# Mutations in a minibinder against a BLUF domain-containing protein

The target is a BLUF domain-containing protein from Gammaproteobacteria.

Target sequence: MSEPLLQLTYISDIPSSLTASDIAAIHQQANRNNQQLGLTGLLLHTGRHFMQLLEGPAPLVRSRFAIIAADPRHQQVRLISERSIASRQFPNWHMGLKRLLDQDEDADLTAVINLYGQQQHFSPQHAEAIALLFQAV

Starting binder sequence: MSPPQIIGSFVQEALDLLEEHAGSPDYDEIRRELKEEFAEIVERYGSQVPPKLLRVLIQAFENITA

All structures and binding effects described here are computed, not measured in a laboratory.

## Glutamine 5 to tryptophan

The starting binder, our initial baseline, has no reliable placement on the target, so the contacts of its Gln5, in helix 1, are unknown. Should this residue become tryptophan, recognition of the target is predicted to deteriorate. The large aromatic ring finds no definite partner, and the mutation is discarded.

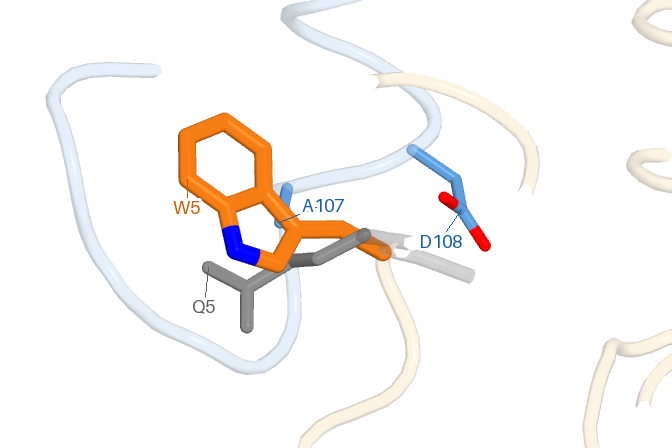
Glutamine 5 (gray) to tryptophan (orange), with target Ala107 and Asp108 (blue) and the old binder overlaid on the new pose. Throughout, dashed lines are the polar contacts of just the one model drawn; the description keeps to bonds found in a majority of the models.

## Lysine 52 to methionine

Methionine removes the positive charge of binder Lys52, a helix 3 residue with undetermined contacts. Predicted affinity is classed as compromised. The mutant's placement is also uncertain, so the loss cannot be traced to an interaction.

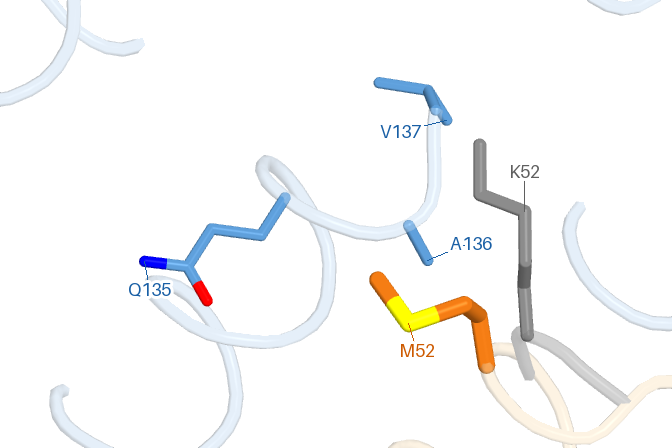
Lysine 52 to methionine, with target Gln135, Ala136 and Val137.

## Glutamate 19 to arginine

Binder Glu19, in helix 1, has no established partner. Once arginine reverses its charge, the design becomes a weaker binder in the model. No dependable structure emerges to explain why.

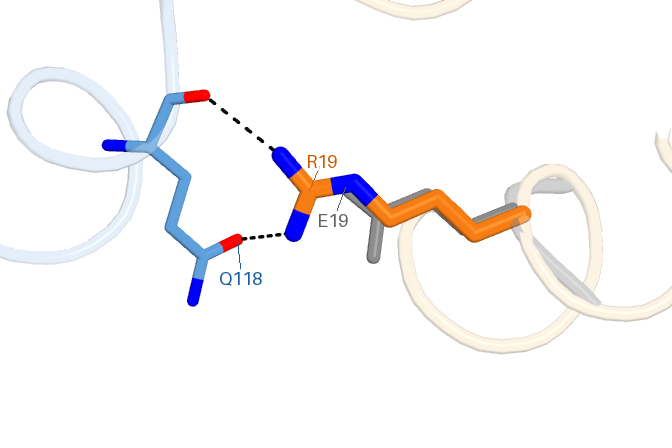
Glutamate 19 to arginine, overlaid on the new pose, with target Gln118.

## Leucine 53 to phenylalanine

Binder Leu53, in helix 3 and without assignable contacts, gives way to the larger phenylalanine. Per the model, binding moves downward relative to the baseline. The complex remains ill defined, and added hydrophobic bulk alone appears insufficient to settle it.

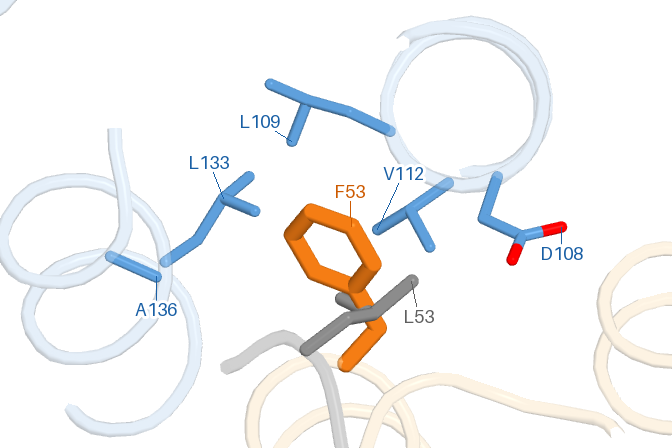
Leucine 53 to phenylalanine, with target Asp108, Leu109, Val112, Leu133 and Ala136.

## Lysine 52 to valine

This mutant puts a short, branched valine in place of binder Lys52, whose partners are unknown. After the mutation, predicted affinity is about the same, and the baseline stands. Docking stays uncertain, but since valine also removes the charge, charge loss alone probably does not explain the methionine result.

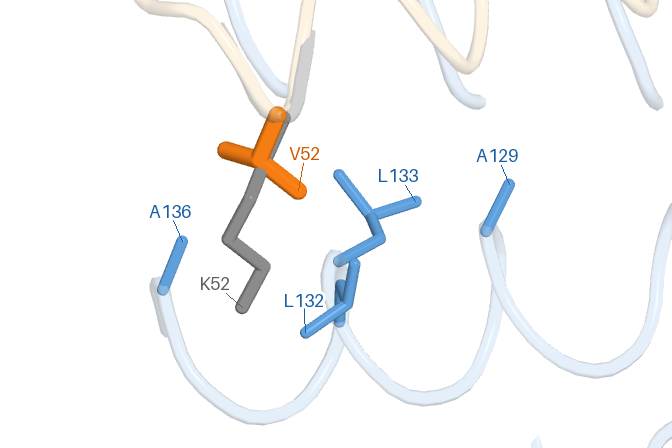
Lysine 52 to valine, overlaid on the new pose, with target Ala129, Leu132, Leu133 and Ala136.

## Valine 56 to methionine

Binder Val56 lies in helix 3, with no target neighbours that can be trusted. Should the longer, more flexible methionine replace it, recognition is expected to deteriorate. The mutant's contacts are too doubtful to supply a reason.

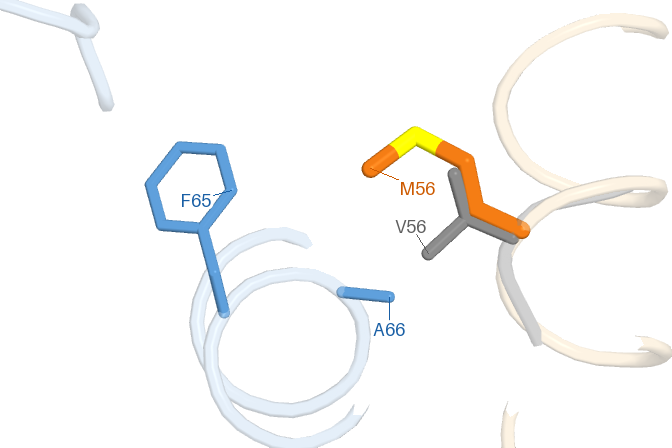
Valine 56 to methionine, overlaid on the new pose, with target Phe65 and Ala66.

## Asparagine 63 to aspartate

Binder Asn63, late in helix 3 and lacking known contacts, becomes aspartate, which is similar in shape but negatively charged. Computed affinity falls into the compromised class. The charge may be responsible, although no credible interface shows how.

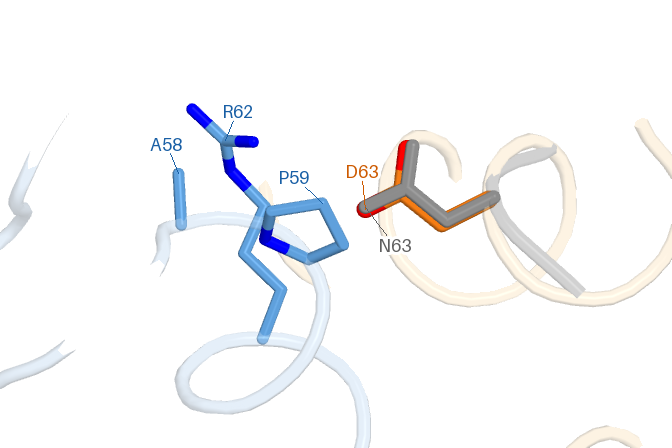
Asparagine 63 to aspartate, overlaid on the new pose, with target Ala58, Pro59 and Arg62.

## Leucine 53 to lysine

Lysine brings a positive charge to the site of binder Leu53, whose surroundings on the target are unresolved. Once it is introduced, the modelled binder is neither appreciably tighter nor weaker. Its position remains in doubt, and leucine is retained.

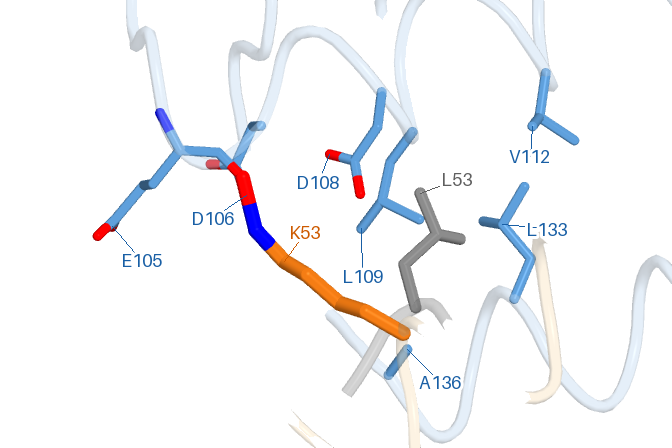
Leucine 53 to lysine, with target residues including Glu105, Asp106, Asp108 and Leu109.

## Glycine 8 to lysine

Binder Gly8, in helix 1 and without a defined partner, acquires the long side chain of lysine. Modelled binding moves downward from the baseline. Crowding is one possible cause, but the mutant is too poorly located to confirm it.

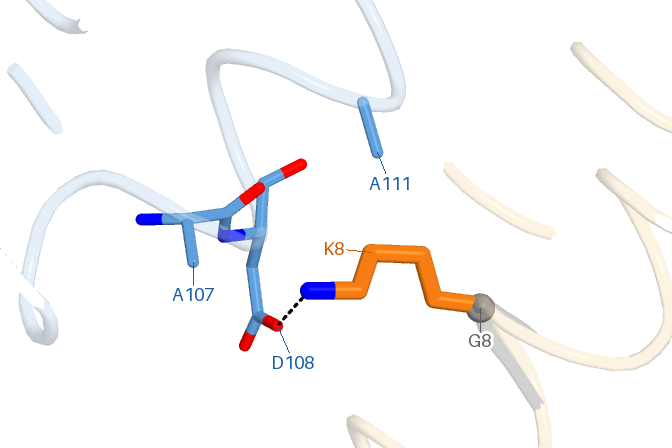
Glycine 8 to lysine, overlaid on the new pose, with target Ala107, Asp108 and Ala111.

## Leucine 53 to aspartate

Here binder Leu53, its contacts still unknown, becomes a short, acidic aspartate. After this mutation, computed affinity is essentially the same, and the baseline is kept. Asp53 rests against target Pro59 and near the like charge of target Glu3, so repulsion may offset any benefit from packing.

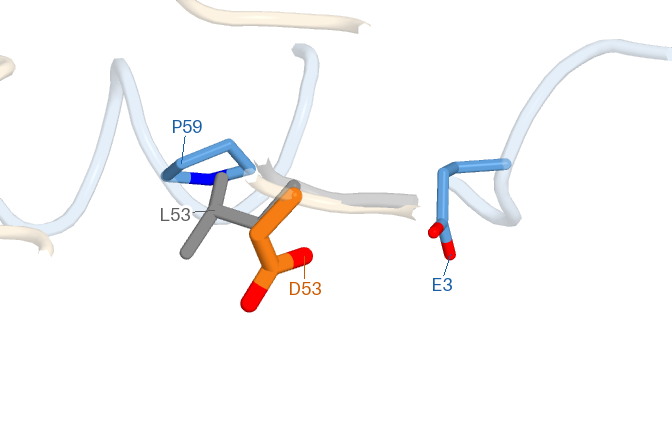
Leucine 53 to aspartate, overlaid on the new pose, with target Glu3 and Pro59.

## Glutamate 19 to tyrosine

Tyrosine substitutes a neutral aromatic ring for the carboxylate of binder Glu19, whose interactions are unassigned. Should this mutation be made, predicted recognition will deteriorate. No firm contacts appear, but the losses with both arginine and tyrosine suggest a preference for the acidic side chain.

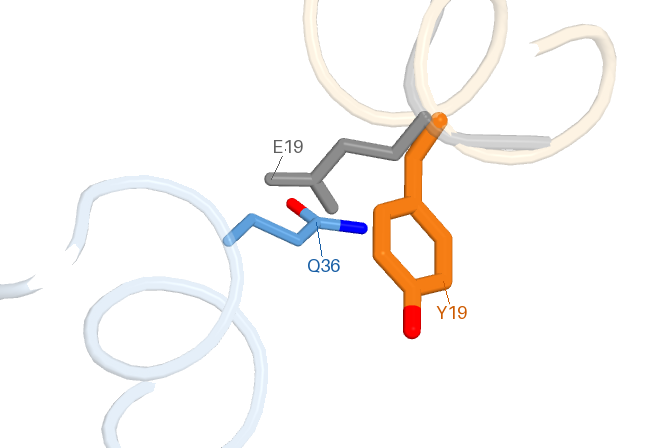
Glutamate 19 to tyrosine, overlaid on the new pose, with target Gln36.

## Aspartate 16 to histidine

Binder Asp16, a helix 1 residue with no identifiable partner, is exchanged for the bulkier, largely neutral histidine. The model classes affinity as compromised. With the mutant's orientation unsettled, the cause remains open.

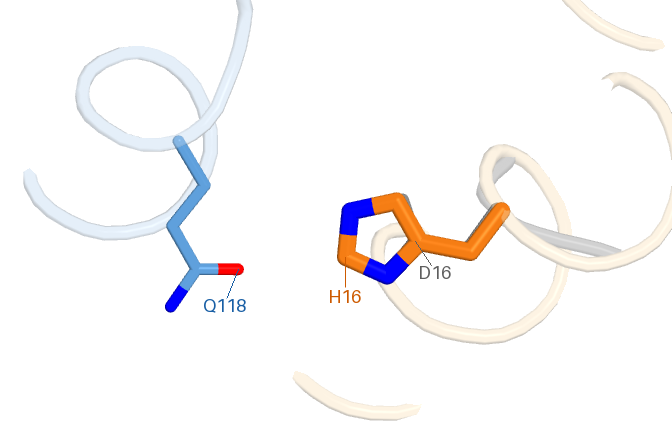
Aspartate 16 to histidine, overlaid on the new pose, with target Gln118.

## Proline 4 to histidine

Binder Pro4 sits at the start of helix 1, its contacts undetermined. Once histidine is introduced, the design is expected to bind more weakly. The interface stays unresolved, though proline often suits the first turn of a helix, and its rigidity may matter here.

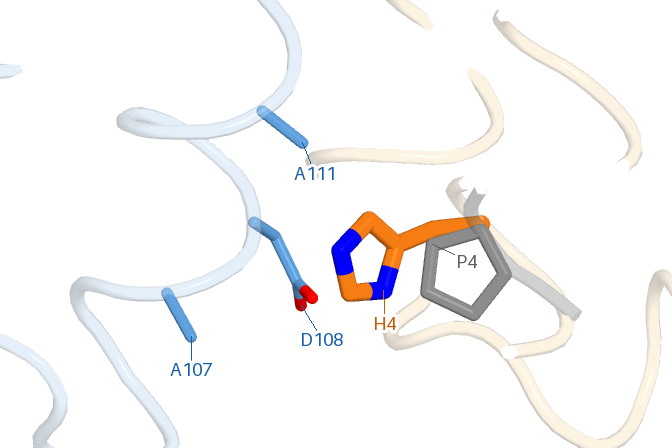
Proline 4 to histidine, overlaid on the new pose, with target Ala107, Asp108 and Ala111.

## Glutamine 12 to phenylalanine

The baseline is still the starting binder, in which the polar Gln12 of helix 1 has no dependable contacts. Per the model, binding after its mutation to phenylalanine moves sharply upward, and this mutant becomes the baseline.

The binder now has a defined placement, with Phe12 nestled among target Tyr116, Gln119, His126 and Ile130. These residues belong to two helices and the loop between them, and offer both aromatic and aliphatic surfaces. A flat, nonpolar ring can cover such surfaces without the cost of stripping water from an amide, and it probably anchors helix 1.

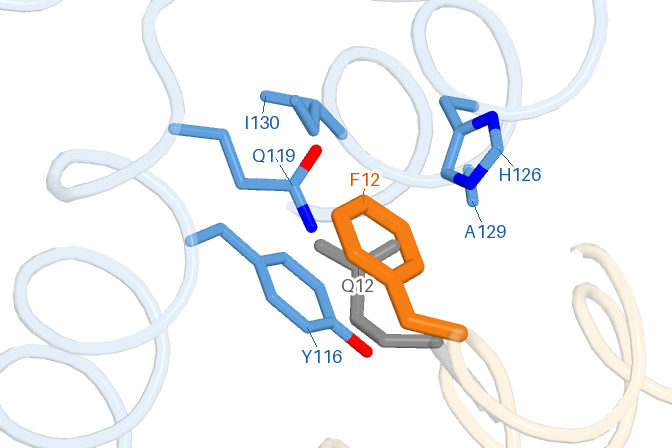
Glutamine 12 to phenylalanine, with target Tyr116, Gln119, His126, Ala129 and Ile130.

## Phenylalanine 12 to leucine

Binder Phe12, which touches target Tyr116, Gln119, His126 and Ile130, is changed to the smaller leucine. After the mutation, predicted affinity is lower, so phenylalanine stays.

Leu12 still meets Tyr116 and Gln119 but no longer reaches His126 or Ile130. Binder Gln5 also loses its hydrogen bond to the backbone of target Ala111. Hydrophobicity thus seems only part of the requirement, with the ring providing the size and shape to bridge both target helices.

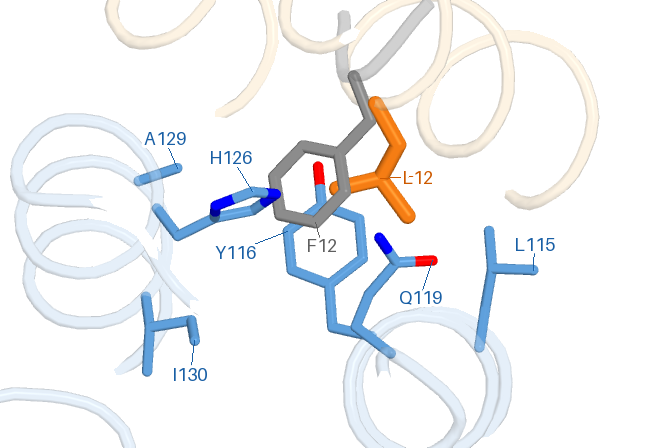
Phenylalanine 12 to leucine, with target residues including Tyr116, Gln119, His126 and Ile130.

## Leucine 15 to isoleucine

Binder Leu15, one helical turn beyond Phe12, lies against target Gln125 and His126. Should it become isoleucine, recognition is predicted to improve, and the mutation joins Phe12 in the baseline.

Ile15 keeps the same partners, while binder Ile64 gains contact with target Gln125. Isoleucine matches leucine in size but branches closer to the backbone, so the gain plausibly reflects a better fit that lets the binder's C-terminal end approach the target.

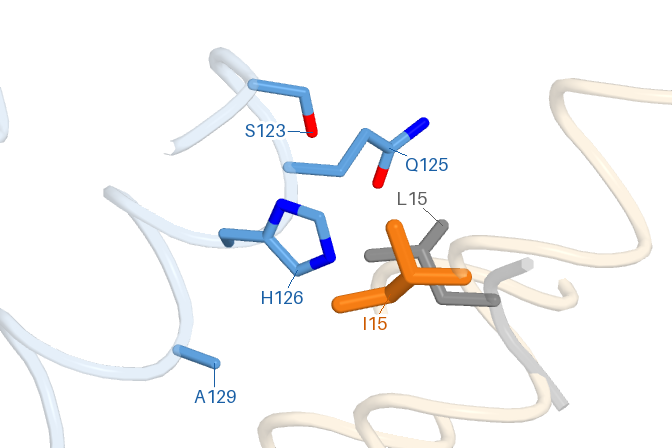
Leucine 15 to isoleucine, with target Ser123, Gln125, His126 and Ala129.

## Alanine 60 to tyrosine

Binder Ala60, in helix 3, touches target Ala129 and is here enlarged to tyrosine. Predicted affinity is severely compromised, and the baseline keeps alanine.

Tyr60 forms hydrogen bonds with the backbone and side chain of target Gln125 and presses against target Glu128, Ala129 and Leu132. However, binder Gln59 parts from target Leu132, and binder Ile64 from target Gln125. Facing alanines allow helices to approach closely, and the large ring probably wedges them apart. New interactions at one residue need not repay the disruption of its neighbours.

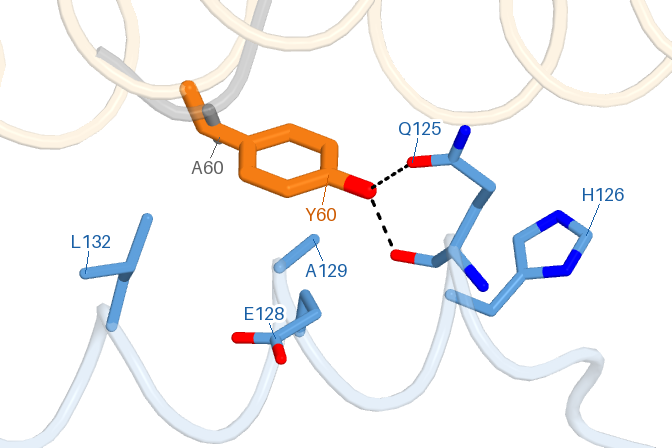
Alanine 60 to tyrosine, with target Gln125, His126, Glu128, Ala129 and Leu132.

## Proline 50 to asparagine

Binder Pro50, in the loop before helix 3, leans on target Asp108. Once asparagine is introduced, the design becomes a tighter binder in the model, and the mutation is carried forward.

Asn50 preserves that contact and adds a hydrogen bond from its own backbone to Asp108, while binder Gln5 gains contact with target Leu115. Proline lacks the backbone amide hydrogen needed to donate such a bond, so the benefit may owe more to removing proline than to asparagine itself.

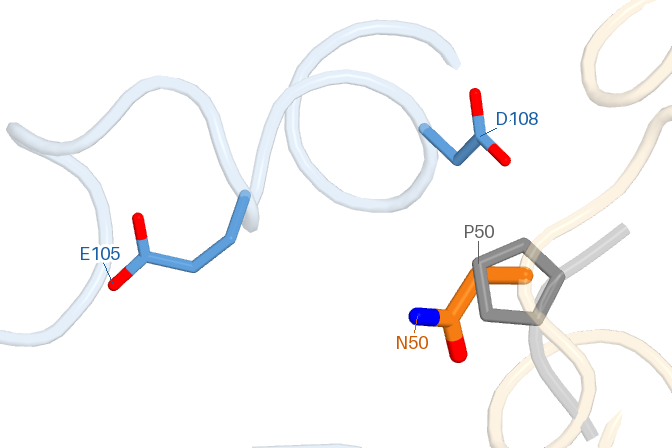
Proline 50 to asparagine, with target Glu105 and Asp108.

## Phe12, Ile15 and Asn50 together

The best design combines glutamine 12 to phenylalanine, leucine 15 to isoleucine and proline 50 to asparagine. It is predicted to bind far better than the starting binder, through a confidently modelled interface.

Final binder sequence: MSPPQIIGSFVFEAIDLLEEHAGSPDYDEIRRELKEEFAEIVERYGSQVNPKLLRVLIQAFENITA

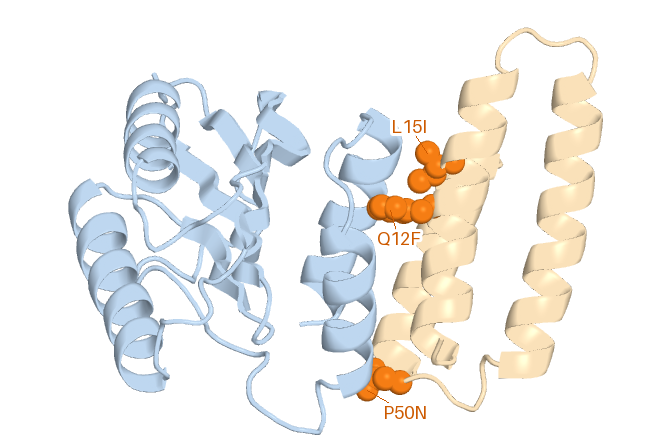
The final complex, with the target pale blue, the binder pale orange and side chains that differ from the start as orange spheres.

The predictions favor a binder that lays helices 1 and 3 against the target's C-terminal helices. The chief preference is an aromatic anchor at position 12, where phenylalanine in the final complex meets target Tyr116, Gln119, Phe122, His126 and Ile130, supported by a branched, nonpolar Ile15. Hydrogen bonds flank this anchor, joining binder Gln5 to the target Ala111 backbone, the binder Gly8 backbone to target Tyr116, and the acidic binder Asp16 and Glu19 to target His126 and Ser123, respectively. Target Asp108 touches binder Pro4 and appears to favor a backbone donor at position 50.

Helix 3 contributes mainly aliphatic packing: binder Leu53 against target Asp108 and Leu109, Val56 against target Leu132, Leu133 and Ala136, and the small Ala60 opposite target Ala129. Binder Gln59 also meets target Leu132, and Lys52 hydrogen bonds to the target Val137 backbone.

The predictions argue against shrinking the anchor to leucine, placing a bulky ring at position 60 or keeping proline at position 50. Losses at positions 4, 5, 8, 16, 19, 52, 53, 56 and 63 are weaker guidance, because they arise in a binder with no settled placement. Overall, the favored design pairs a well-fitted aromatic anchor with polar partners around it and small side chains where the helices come close.